Side-chain edits to a minibinder against an archease domain protein

The target is an archease domain-containing protein from Chloroflexota, and the sequence used here may be a single domain of it. The binding site combines a helix bearing both hydrophobic and acidic side chains with neighbouring strands and loops.

Target sequence: MVRPPAFEELDHTADLALLIRGATLPELFVNAARAMFAQMTDQEPGQPAVKRRVRVTGIDVESLLVAWLNELLFLSETKREVYSGFQIHSLSARELRATVKGGPSAELDLLIKSATFHNLTVEAGPEGFQATVVLDV

Starting design, a 79-residue minibinder: QNPGFSAKKEARKINKLFSEFMKKGPSPEEIIEAFGELREILKEFEENKDQLSEEEQEFLESELAKLFGDLAEFLERFQ

Predicted starting complex, target first:
């Protein structure tokens, strides 16, 4: 390795970091999903045409958050949908059950491959919970 | 080895593999390679699962099954 080129395109390695807050853990999870889809599209949420049930598991709150976001990304990709309504029915240390609502996706502004574990910590404080989620785009 | 195996490390390997095939437009060859990587993760899990609690085993079994199903769904797009 002699010397690097003057610049490189790192589109395949780009990351997006989102600071998510919520007064409760369910609110943190809803706000994370809402923020993620807001990055993907400016599509106005009309009348929801689609409802989907989602169940994910985790071993701690961070893994549960990652599983939540990645399940939504997988559904979005395979069903060609975007979601704007999120209702968590139950959330424990190891399981989340929710219903998500949305509609067919148009052309997306940003393609997100996954939510990652990079420096992910869900922190509790006087005003509730927060986490910085790094998304692989 | 002991330092190379834990429920969190396995979850990170699964997450990285998921991210790789969620890239735009994976080829059938890339999906087949991902199945090969999944097989290696499964082998490591099977060889070391006695080190995990029942809850950790159930979690990883669920994650591995989901990843297998996700890869299979992507491969079906080429049939």

Every structure and outcome described here reflects how a predictive model sees the interface, and none comes from an experiment.

The starting design meets the target mainly through its first and third helices. Helix 1 runs from target D60 and F117, past the strand residues K113 to A115, to L73, F74 and E77 on the target helix. Helix 3 runs from target T57 to I59 toward E71, F74, E77 and T78. Each candidate is made from the working design, the best design up to that point, and is compared with it.

(1) K23I replaces a lysine in a binder loop that only grazes target K113. The candidate is far less likely to bind, by the model, and the edit is dropped. No reliable placement on the target emerges. So faint a contact does not explain the size of the loss, although a hydrophobic, β-branched residue may suit this loop poorly.

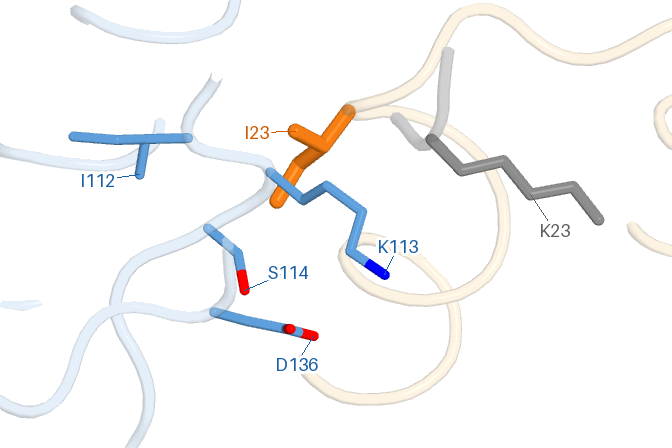
K23I, laid onto the earlier design's pose, near target I112, K113, S114 and D136, with the old side chain in gray, the new one in orange and target residues in blue. Dashes in these pictures mark polar contacts in a single prediction; the text follows the consensus of the predictions, so the two can differ.

(2) K66R changes a lysine on binder helix 3 that forms a salt bridge with target E71. Computed binding goes down, so K66 stays. The arginine merely brushes target A67 and E71, and a hydrogen bond gained elsewhere, from binder N15 to target N70, does not compensate. Since the charge is unchanged, the salt bridge probably depends on the reach and shape of lysine.

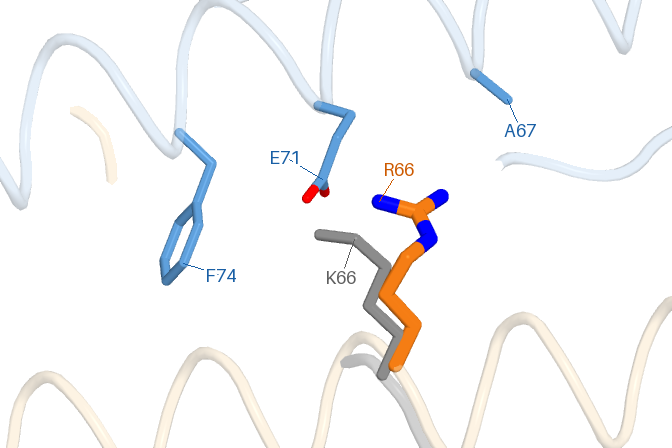
K66R beside target A67, E71 and F74.

(3) D70Y puts a tyrosine in place of an aspartate on binder helix 3 that rests against target F74. The result is a predicted gain, and this candidate becomes the working design. Y70 keeps the contact with target F74 and adds a hydrogen bond to target E71. An aromatic ring is plausibly a better neighbour for phenylalanine, and the edit also trades a negative charge near a glutamate for a hydrogen-bond donor.

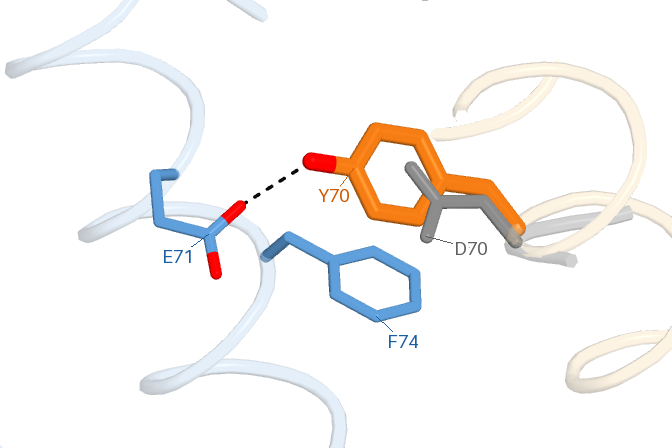
D70Y with target E71 and F74.

(4) M22I alters a methionine on binder helix 1 that nestles among target L73, F74, E77 and K113. This candidate is expected to be a much weaker binder and is set aside. The model cannot settle on a bound arrangement for it. Isoleucine is also hydrophobic, but it is shorter and branches close to the backbone, so it may fail to reach where the flexible methionine does.

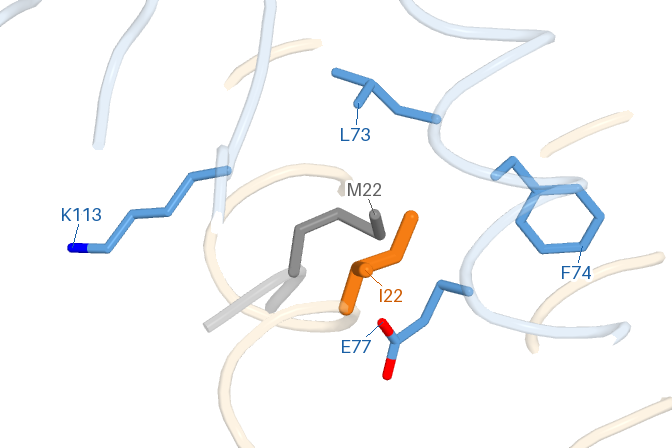
M22I among target L73, F74, E77 and K113.

(5) K8R exchanges the lysine on binder helix 1 that makes a salt bridge with target D60. Predicted binding is essentially unchanged, and the working design keeps K8. The arginine preserves the bridge and also leans on target F117. Either positive side chain appears to serve here, with no evident benefit from the added contact.

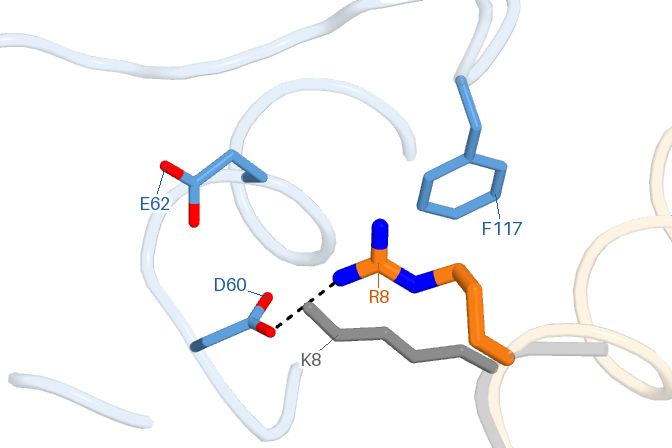
K8R near target D60, E62 and F117.

(6) R12Y replaces an arginine on binder helix 1 that lies against target F117. The candidate is a poorer predicted binder and is not carried forward. The tyrosine makes only glancing contact with F117. A rigid ring at this position probably cannot follow the target surface as the long, flexible arginine can, even with an aromatic partner nearby.

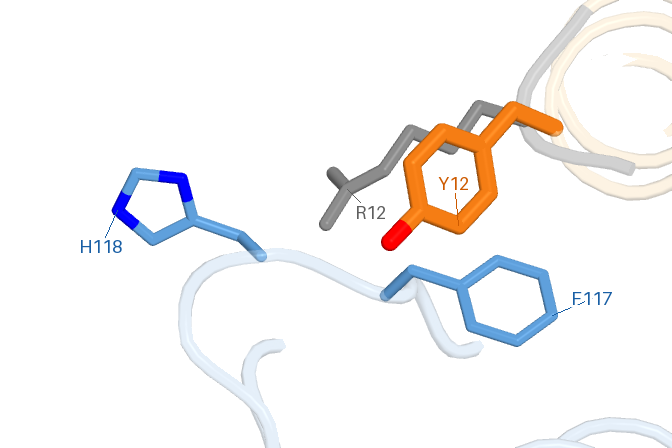
R12Y next to target F117 and H118.

(7) Y70F removes the hydroxyl from the binder tyrosine that hydrogen-bonds to target E71 and sits against target F74. A large predicted loss follows, and Y70 is retained. The model no longer places the binder with any certainty. Because the hydroxyl is the only difference, the earlier gain probably owes much to its bond with E71. Aspartate also supports a defined complex, which suggests that this position needs a polar group.

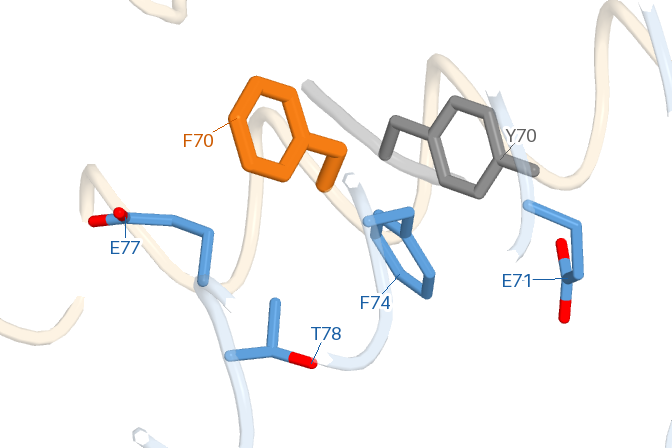
Y70F with target E71, F74, E77 and T78.

(8) A11L enlarges an alanine on binder helix 1 that contacts target F117. By the model, the candidate is far more likely to bind, and it becomes the working design, now carrying both D70Y and A11L. The leucine still touches F117 and also reaches target I59. It likely fills space that alanine leaves open between these hydrophobic loop residues, burying more nonpolar surface.

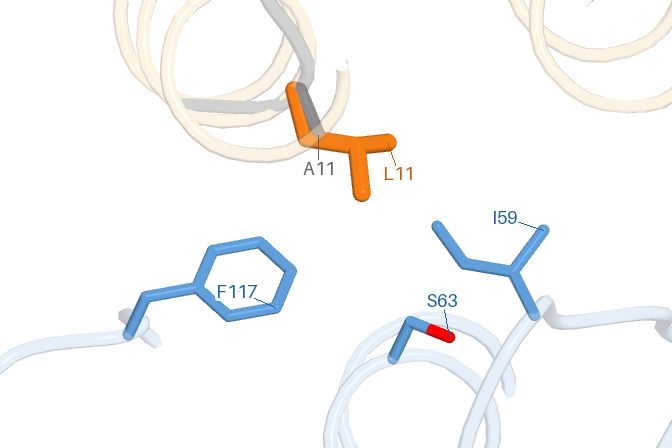
A11L with target I59, S63 and F117.

(9) S62E changes a serine on binder helix 3 that has only marginal contact with target T57. Computed binding holds about level, and S62 remains. The glutamate forms a salt bridge with target R55. Such a pair at the edge of an interface may earn little more than it costs in lost hydration and side-chain freedom.

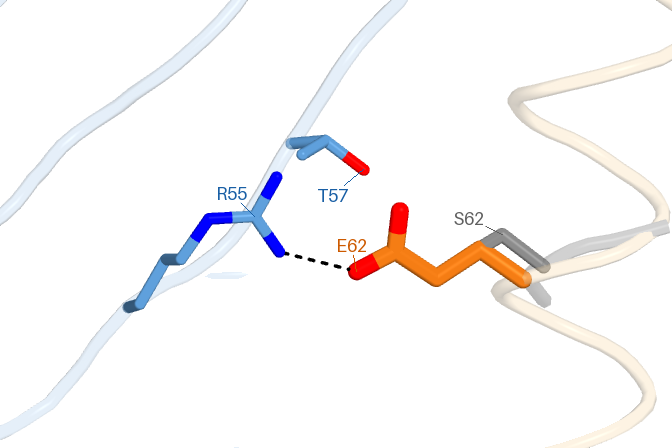
S62E beside target R55 and T57.

(10) E63L substitutes leucine for a glutamate on binder helix 3 that just skims target T57. The candidate is a far poorer predicted binder and is discarded. Its position on the target is uncertain, and the slight original contact does not account for the result. The charge or polarity of E63 may matter in a way that direct contacts do not reveal.

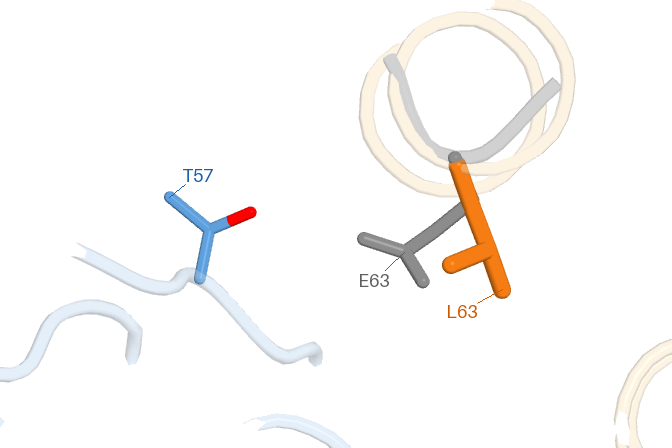
E63L near target T57.

(11) M22K places a lysine where the binder methionine meets target L73, F74, E77 and K113. Computed binding falls sharply, so the methionine stays. The prediction yields no dependable complex. Lysine is long and unbranched like methionine, but it would bring a charge close to the hydrophobic L73 and F74 and the positive K113, a cost that target E77 apparently cannot offset.

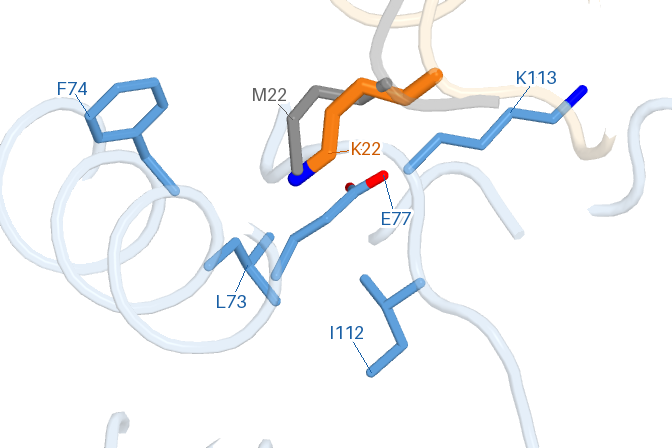
M22K among target L73, F74, E77, I112 and K113.

(12) M22D puts an aspartate at the same binder position, in place of the methionine lying against target L73, F74, E77 and K113. The predicted loss is again large, and the edit is rejected. No well-defined binding mode is found. Aspartate is probably too short and too polar to replace the methionine's packing, and it may also be repelled by target E77.

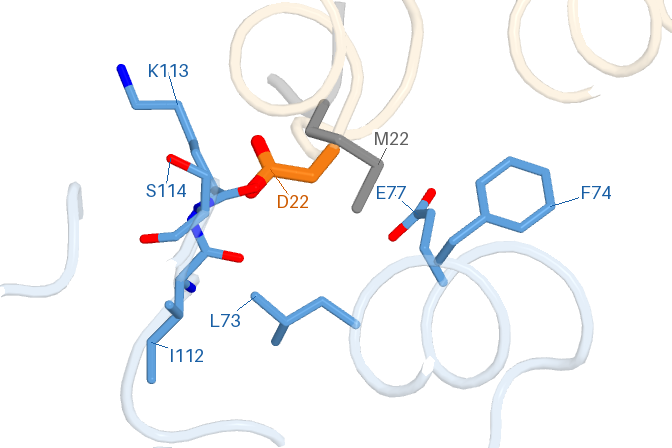
M22D, laid onto the earlier design's pose, with target L73, F74, E77, I112, K113 and S114.

(13) S19Y replaces a serine on binder helix 1 that hydrogen-bonds to target S114 and D136. The model makes this candidate much less likely to bind, and S19 is kept. The variant has no trustworthy placement on the target. Tyrosine also carries a hydroxyl, but at the far end of a bulky ring, so it probably loses the close hydrogen bonds and crowds the target strands.

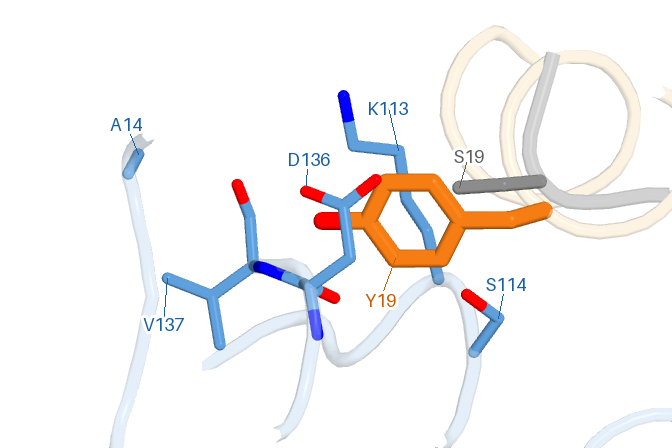
S19Y, laid onto the earlier design's pose, near target A14, K113, S114, D136 and V137.

(14) M22I is made again, now in the working design that contains L11, where the binder methionine still contacts target L73, F74, E77 and K113. As before, a much weaker binder is expected, and the edit is not adopted. The bound arrangement is once more unresolved. Better packing further along helix 1 does not seem to relax the need for a long, flexible, uncharged side chain here.

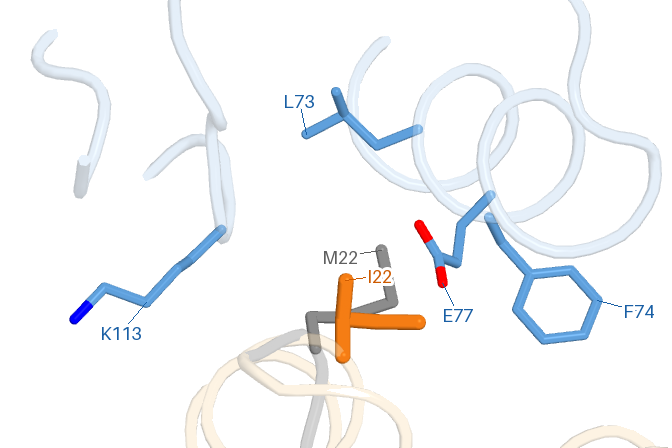
M22I with target L73, F74, E77 and K113.

(15) E73M changes a glutamate on binder helix 3 that lies against target F74 and T78. The outcome is a predicted loss, which leaves E73 in place. The methionine keeps the contact with F74 but loses the one with T78, while binder K24 comes to rest on target L111. The polar end of glutamate may suit the surroundings of T78 better than a nonpolar chain does.

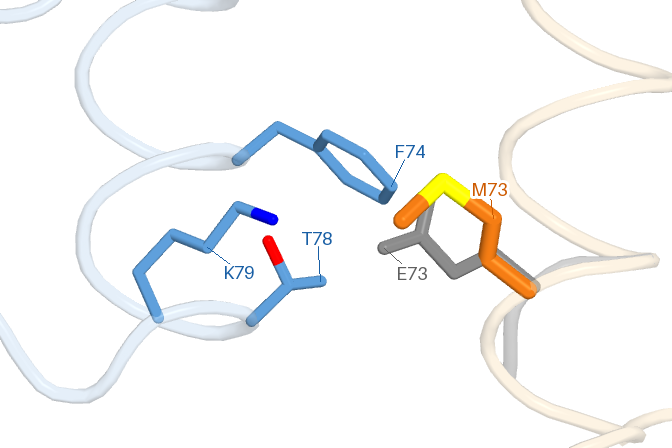
E73M beside target F74, T78 and K79.

(16) Q1N shortens the binder's N-terminal glutamine, a loop residue with no consistent contact with the target. The candidate is about as likely to bind as the working design, by the model, and Q1 stays. The asparagine makes no lasting contact either, which fits a conservative edit away from the interface.

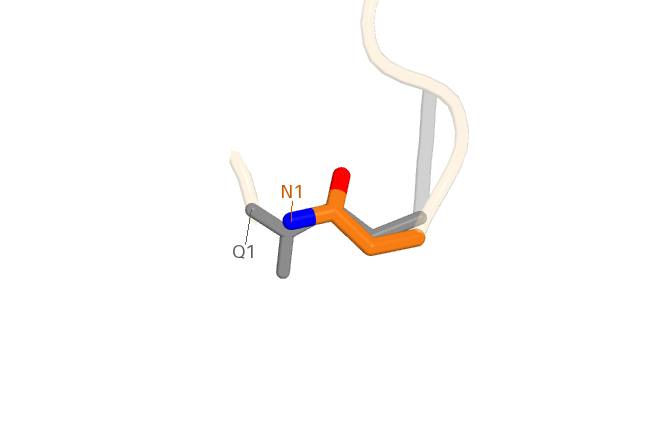
Q1N, with no target residue close enough to be drawn.

The best design overall is candidate 8, which differs from the start by A11L and D70Y. It is a far better predicted binder than the starting design, and its interface is modelled with confidence.

Final design: QNPGFSAKKELRKINKLFSEFMKKGPSPEEIIEAFGELREILKEFEENKDQLSEEEQEFLESELAKLFGYLAEFLERFQ

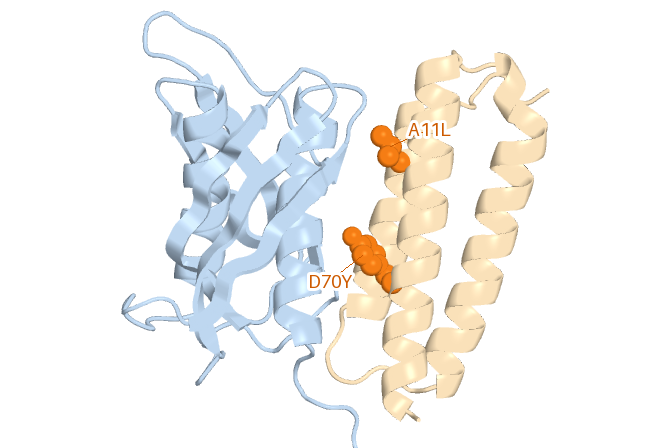
The whole final complex, with the target in pale blue, the binder in pale orange and the side chains changed by A11L and D70Y as orange spheres.

Against this target, the predictions favor a binder that covers two hydrophobic patches and meets the polar groups beside them. At target I59 and F117, they prefer leucine to alanine at binder position 11, with binder F59 also covering I59. Nearby, either lysine or arginine at position 8 pairs with target D60. Around target L73 and F74, they favor methionine at binder position 22 and tyrosine at position 70, whose hydroxyl reaches target E71. Between the patches, the small, polar binder S19 hydrogen-bonds to target S114 and D136.

Other binder residues take part in the modelled interface, although, as with F59, no edit tests their importance. N15 hydrogen-bonds to the backbone of target A115, binder F18 and F74 lie against target F74, and binder E55 and R77 form salt bridges with target R94 and E77, respectively.

The predictions disfavor a β-branched or charged residue at binder position 22, a bulky ring at 19 and a ring without its hydroxyl at 70. They also go against the hydrophobic replacements tried at binder K23, E63 and E73, even though the first two hardly meet the target, and against tyrosine at 12 and arginine at 66. An extra peripheral contact, such as a salt bridge from position 62, leaves predicted binding about the same. The favored side chains extend the packing on the hydrophobic patches while satisfying the polar target residues around them.